Client: My target is a bacterial MerR-type helix-turn-helix domain protein, and I have a 91-residue minibinder for it.

Target: MQRSQAAQENIEGVYIISVAARILEMHPQTLRKYERVGLVRPSRTVGMLRLYSEEDVARLRLIKHLVGDLGLNLAGVQLALGLFNRLVQMKARVRTLKGDELKHSLSGSIDDMLELLHARLR

Starting binder: MELEKELEMIFNLFNLAYELLGDFDKDELKHAVEAFAKRYIKNEDDYEEVQSEVKKLGKKYKKIGNKILEKLVDLAEGYLNEYWEKYKKSQ

Predicted starting complex, target first:
């Protein structure tokens, strides 16, 4: 039982690809594809095992929703995740910044999102 | 010491897979063992040291009575032997 407890503490919330694939109801090759195209970056052991964190699993669930429910291709998923990341950053900045610093931060974030869409505003 | 800890981490990850899913992927284990062997085994002395550490863990797991960890050790011993036989042929 001691080894089981130590194993649990050392690897809690971290999954090898076969486990992550089963939890997500995805094929392991799909997880490898998403890593290859940069949608997820699992950590690696010394033995080069991919280790998926709980955050990685949550991100993959979102990707699965974007593909499966919204029908986005991988380019669309990449765009949606890019916009999502920017929106989360903006929300955090609105909560913490004021005045000119807030104005510049929001303007910069909006410009970054427009750039992702290949669109520009003055 | 680092060798033993890394091997034990590999075995614990696959034991967790069994606890969660009721099975584990033997090809995934083989790949992990081969990647480990490639890093640590450069000659026969290295191979014997790695096998000695795996055997030591097997005795530890047998004393505790964890049948899945014992099975993982048995598989790893076999995969290490396969790796070493291939390595010698590439000389």
């Amino acid at each position: 039982m001691q080894r089981s407890q130590a194993a649990q503490e050392n690897i809690e919330g971290v999954y090898i690809i076969s486990v992550a694939a089963r939890i997500l109801e995805m094929h392991p090759q799909t997880l490898r594809k998403y890593e290859r195209v940069g949608l997820v970056r699992p950590s690696r052991t010394v033995g080069m095992l991919r280790l998926y964190s709980e955050e990685d699993v949550a991100r993959l669930r979102l990707i699965k929703h974007l593909v499966g429910d919204l029908g986005l291709n991988l380019a669309g998923v990449q765009l949606a995740l890019g916009l999502f990341n920017r929106l989360v950053q903006m929300k955090a900045r609105v909560r913490t910044l004021k005045g000119d610093e807030l104005k510049h931060s929001l303007s910069g974030s909006i410009d970054d999102m427009l750039e992702l869409l290949h669109a520009r505003l003055r | 010491m680092e060798l033993e800890k890394e091997l034990e981490m590999i075995f614990n990850l696959f034991n967790l897979a069994y606890e969660l899913l009721g099975d584990f992927d033997k090809d995934e284990l083989k790949h992990a063992v081969e990647a480990f062997a490639k890093r640590y085994i450069k000659n026969e002395d290295d191979y014997e040291e790695v096998q000695s550490e795996v055997k030591k863990l097997g005795k530890k797991y047998k004393k505790i009575g964890n049948k899945i960890l014992e099975k993982l050790v048995d598989l790893a011993e076999g995969y290490l032997n396969e790796y070493w036989e291939k390595y010698k042929k590439s000389q």

What is the site like?

Consultant: It is largely hydrophobic, spanning the target's loop from Ile11 to Ile16, the following helix through Ile23, and the strands and loop from Thr45 to Leu51. All structures and binding outcomes here are computed, not measured. Each mutant is compared with the parent, the best design so far.

Client: Binder Val73, in helix 4, has no steady target contact. Does Val73Ala improve recognition?

Consultant: No, predicted recognition is essentially unaffected. Alanine makes no steady contact either, and losing the contact between binder Asn12 and target Ala7 seems to cost little.

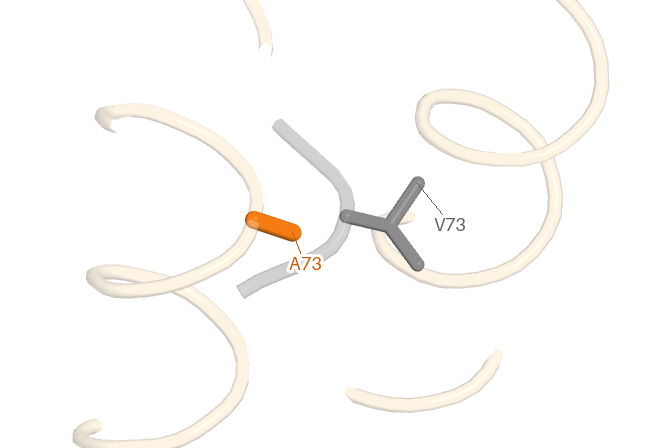
Val73Ala, with no target residue close enough to draw; close-ups show old side chains gray, new ones orange and target residues blue. Only one of the repeated predictions is pictured each time, with dashes for its possible hydrogen bonds; the discussion ignores those that don't recur across predictions.

Client: In helix 1, Glu8 has no steady partner, while Leu13 nestles against target Ile11, Ile16 and Leu51. Is Glu8Gln + Leu13Phe stronger or weaker than the parent?

Consultant: Weaker, by prediction, with no reliable placement on the target. Phenylalanine may crowd that hydrophobic cluster, but the two edits cannot be separated.

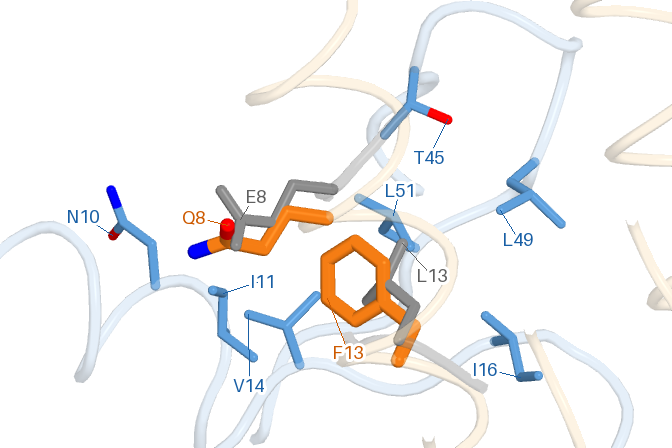
Glu8Gln + Leu13Phe, with target residues including Ile11, Ile16 and Leu51.

Client: Also in helix 1, Glu6 touches target Val46, and Leu21 meets target Val19 and Arg22. Does Glu6Ala + Leu21Ala retain, exceed or fall short of the parent's binding?

Consultant: It is predicted to fall short, and its position is uncertain. Shortening both side chains probably removes useful contact, though either could be responsible.

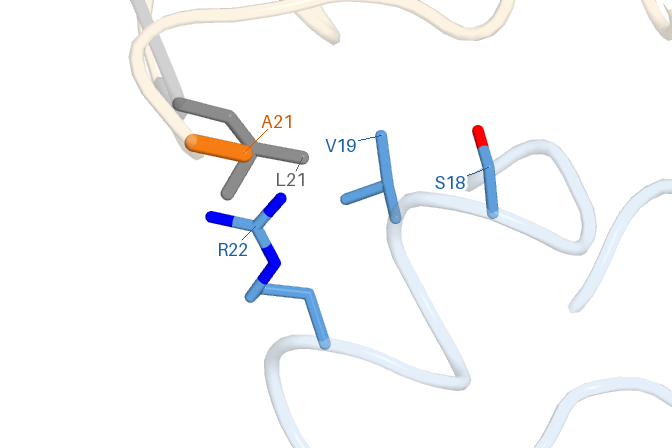
Leu21Ala, with target Ser18, Val19 and Arg22.

Client: Phe14, in helix 1, lies against target Ile16 and Leu49. Should we expect Phe14Tyr to improve the binder?

Consultant: No, expect a decline. No dependable arrangement emerges, but a hydroxyl plausibly suits those nonpolar neighbors poorly.

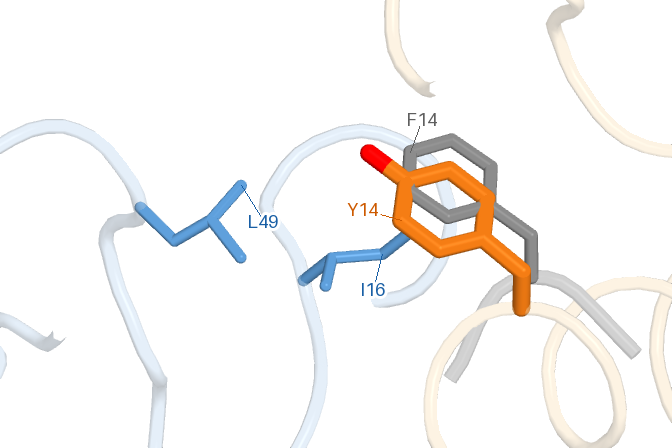
Phe14Tyr, with target Ile16 and Leu49.

Client: Back to Leu21, beside target Val19 and Arg22. Tell me if Leu21Glu compromises binding.

Consultant: Yes, predicted binding suffers, and the complex is poorly defined. Although arginine could pair with glutamate, this spot appears to prefer a nonpolar cover over the valine and the arginine's carbon chain.

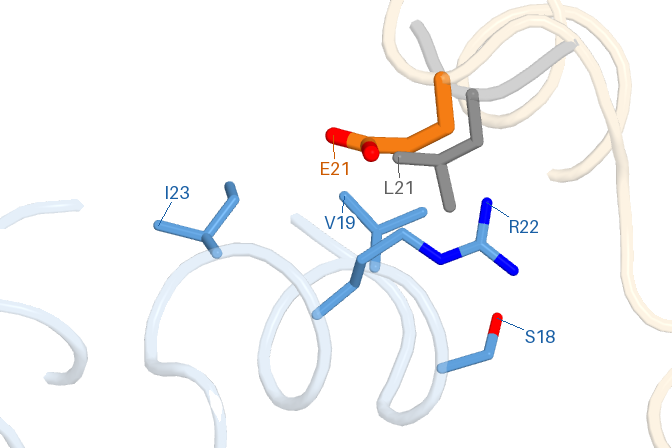
Leu21Glu, with target Ser18, Val19, Arg22 and Ile23.

Client: Ile64, in helix 3, has no lasting target contact. Good or bad for binding: Ile64Ala?

Consultant: Neither, in the model. Alanine also stays out of the interface.

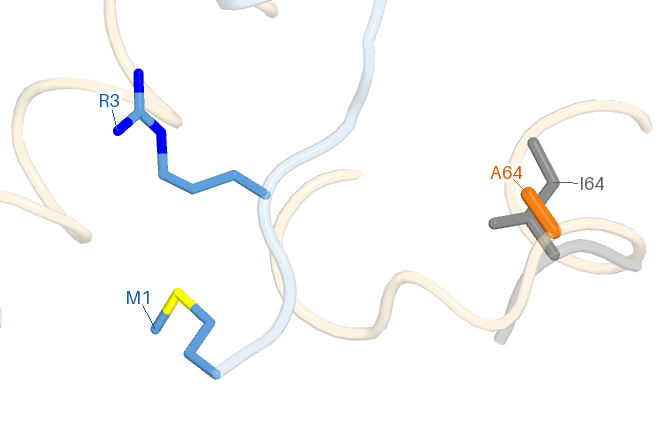
Ile64Ala, with target Met1 and Arg3.

Client: Glu6 rests against target Val46. Does Glu6Tyr improve recognition?

Consultant: No, predicted recognition worsens. The binder finds no clear placement, so contacts cannot explain why.

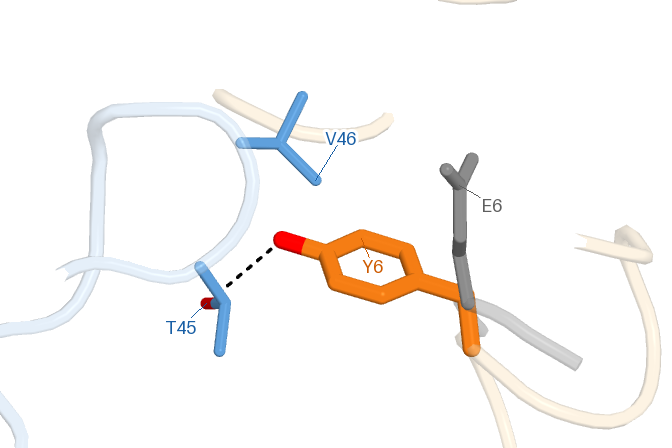
Glu6Tyr, with target Thr45 and Val46.

Client: Leu16, in helix 1, touches target Ile11, and Leu21 covers target Val19 and Arg22. Is Leu16Lys + Leu21Phe stronger or weaker?

Consultant: Much stronger, by prediction, and it becomes the parent. Lys16 lies along target Ile11 and Tyr15 and hydrogen-bonds to the backbone of Ile11 and Val14. Phe21 keeps leucine's partners. Lysine probably suits a loop offering both nonpolar surface and exposed carbonyls, and the ring may cover its patch more fully, but neither edit can take sole credit.

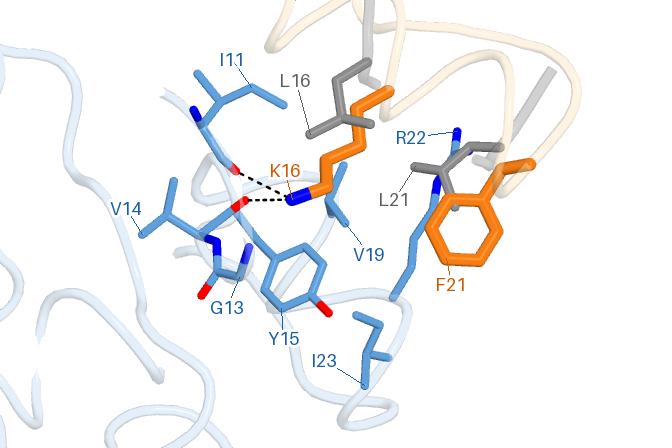
Leu16Lys + Leu21Phe, with target Ile11, Val14, Tyr15, Val19 and Arg22.

Client: Ala35, in helix 2, sits against target Gly47. Does Ala35Gly retain, exceed or fall short of the parent's binding?

Consultant: It exceeds it in the prediction and is carried forward. Gly35 only grazes Gly47, while binder Met9 gains contact with target Thr45 and binder Glu6 stops leaning on target Val46. Removing the methyl may let the binder settle differently against this loop.

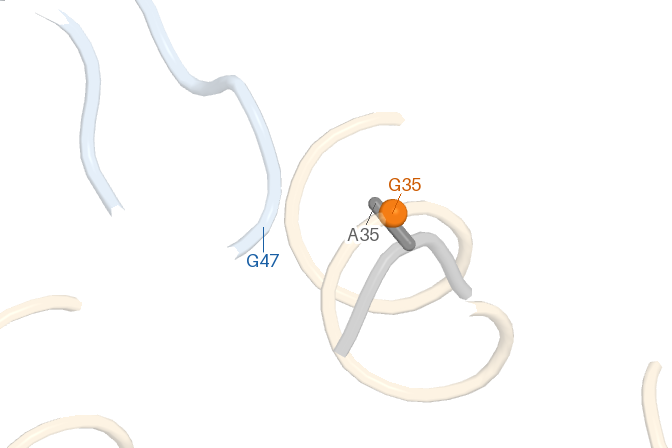
Ala35Gly, with target Gly47.

Client: Leu13 sits among target Ile11, Ile16 and Leu51, and Phe21 over target Val19 and Arg22. Should we expect improvement from Leu13Phe + Phe21Ser?

Consultant: No, expect a steep decline, with no trustworthy model of the complex. Serine gives up nonpolar surface and phenylalanine may crowd its neighbors. Both mutants containing Leu13Phe fare worse, but neither isolates it.

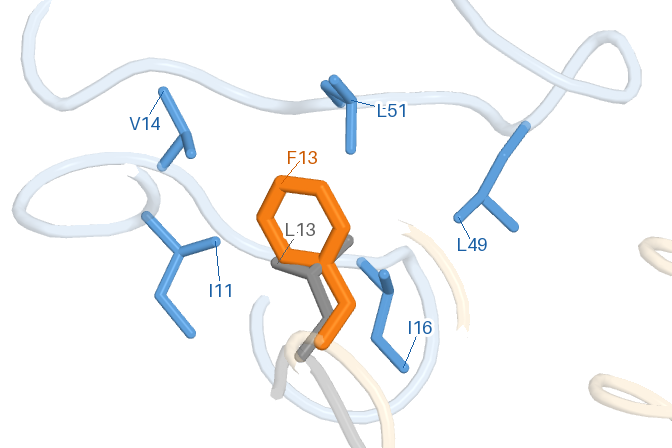
Leu13Phe, with target Ile11, Val14, Ile16, Leu49 and Leu51.

Client: Glu6 now hydrogen-bonds to the backbone of target Gly47, and Phe21 still meets target Val19 and Arg22. Does Glu6Met + Phe21Trp compromise binding?

Consultant: Yes, predicted binding drops sharply. Met6 trades the hydrogen bond for contact with target Val46, and Trp21 additionally reaches target Ile23. The lost bond or the bulkier ring could be responsible; touching more of the target does not guarantee a better fit.

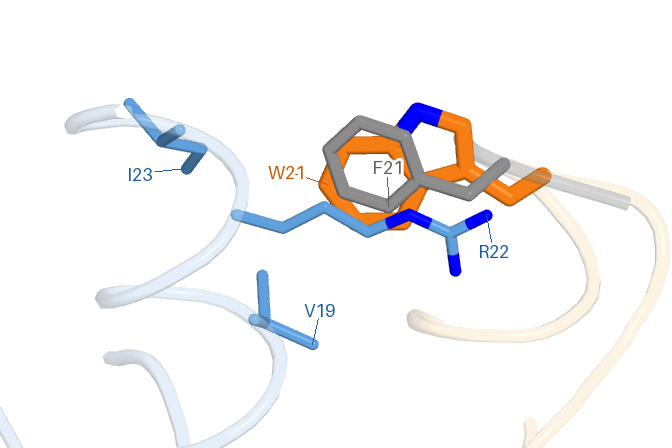
Phe21Trp, with target Val19, Arg22 and Ile23.

Client: At that same contact with target Val19 and Arg22, is Phe21Tyr good or bad for binding?

Consultant: Bad, according to the prediction. Tyrosine keeps the same partners, so contacts alone don't explain it. As with glutamate, a polar group may be unwelcome here.

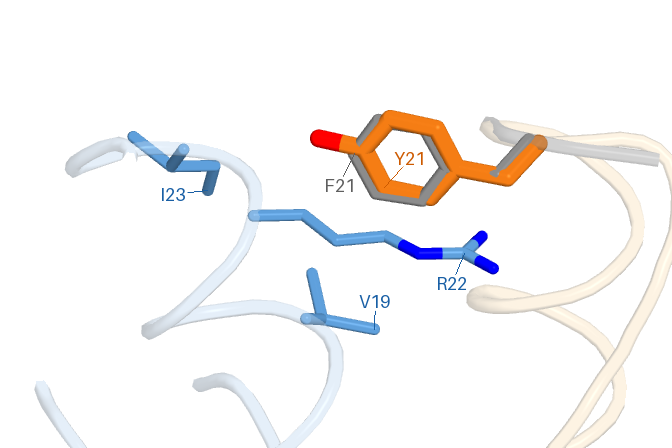
Phe21Tyr, with target Val19, Arg22 and Ile23.

Client: Glu4, early in helix 1, has no steady target partner. Does Glu4Leu improve recognition?

Consultant: No, computed recognition is about the same. Leucine finds no partner either.

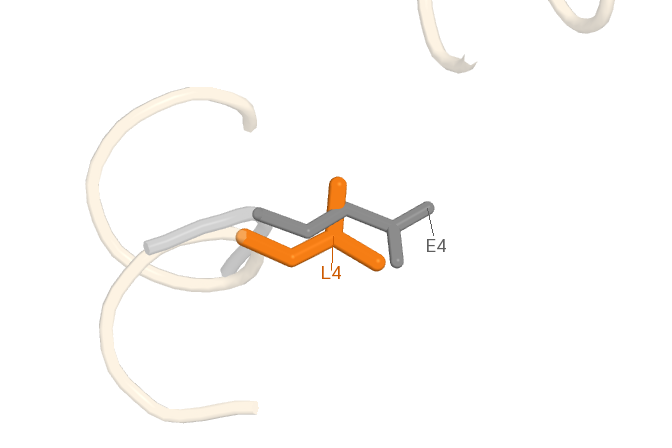
Glu4Leu, with no target residue close enough to draw.

Client: Ala32, in helix 2, touches target Leu49. Is Ala32Asn stronger or weaker?

Consultant: Weaker, in the model. Asparagine still meets Leu49, but a larger, polar side chain probably fits poorly against it.

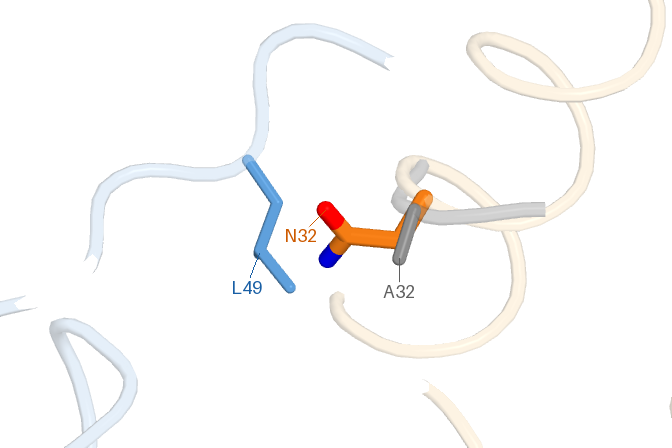
Ala32Asn, with target Leu49.

Client: Arg39, in helix 2, leans on target Val46. Does Arg39Tyr retain, exceed or fall short of the parent's binding?

Consultant: It is predicted to exceed it and becomes the parent. Tyr39 keeps that contact, and binder Glu6 returns to Val46. An aromatic face likely suits valine better than a flexible, charged side chain does.

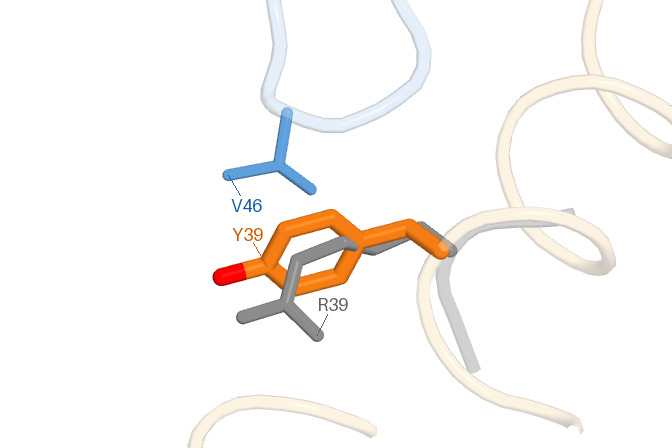
Arg39Tyr, with target Val46.

Client: Neither Ile64 in helix 3 nor Tyr87 in helix 4 steadily touches the target. Should we expect improvement from Ile64Glu + Tyr87Phe?

Consultant: No, expect no meaningful change, so the parent stays. Both remain outside the interface. Binder Glu4 gains a salt bridge with target Arg3, and binder Met9 touches target Ile11, without evident benefit.

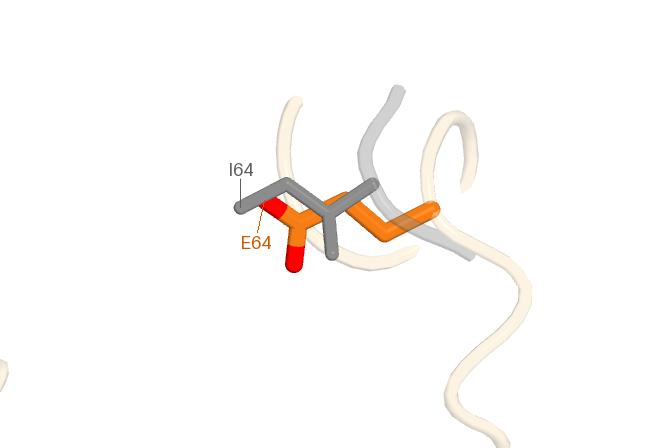
Ile64Glu, with no target residue close enough to draw.

Client: Which design is best overall?

Consultant: The one carrying Leu16Lys + Leu21Phe + Ala35Gly + Arg39Tyr. It is predicted to bind far better than the start, with a confidently modeled interface.

Final binder: MELEKELEMIFNLFNKAYELFGDFDKDELKHAVEGFAKYYIKNEDDYEEVQSEVKKLGKKYKKIGNKILEKLVDLAEGYLNEYWEKYKKSQ

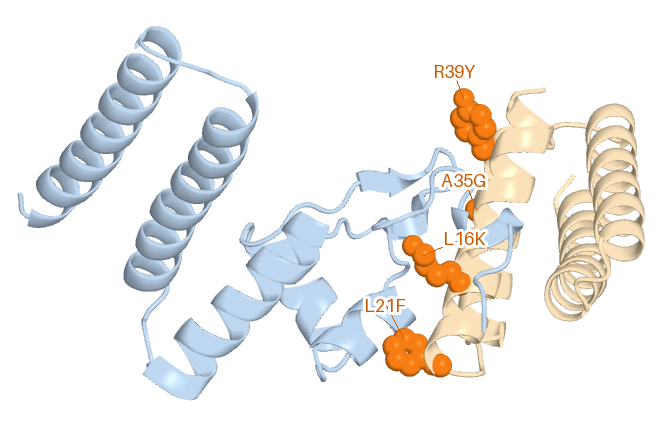
The final complex, with the target pale blue, the binder pale orange and side chains that differ from the start as orange spheres.

Client: What does this target want from a binder?

Consultant: The predictions favor an interface carried by helices 1 and 2. In helix 1, that means Leu13 and Phe14 against target Ile16, Lys16 bonding to the target loop's backbone, and Phe21 over target Val19 and Arg22, the last two gained as a pair. Glu6 is worth keeping, since every mutant replacing it fares worse.

In helix 2, they favor small residues, Ala32 by target Leu49 and Gly35 by target Gly47, with aromatic Tyr39 against target Val46. Binder Glu28 hydrogen-bonds to target Ser18 and the Ile17 backbone, though no mutant tests it.

They disfavor the polar replacements tried at binder positions 14, 21 and 32 and, less certainly, extra bulk at 13 or tryptophan at 21. The edits at 4, 64, 73 and 87, away from the interface, make little predicted difference.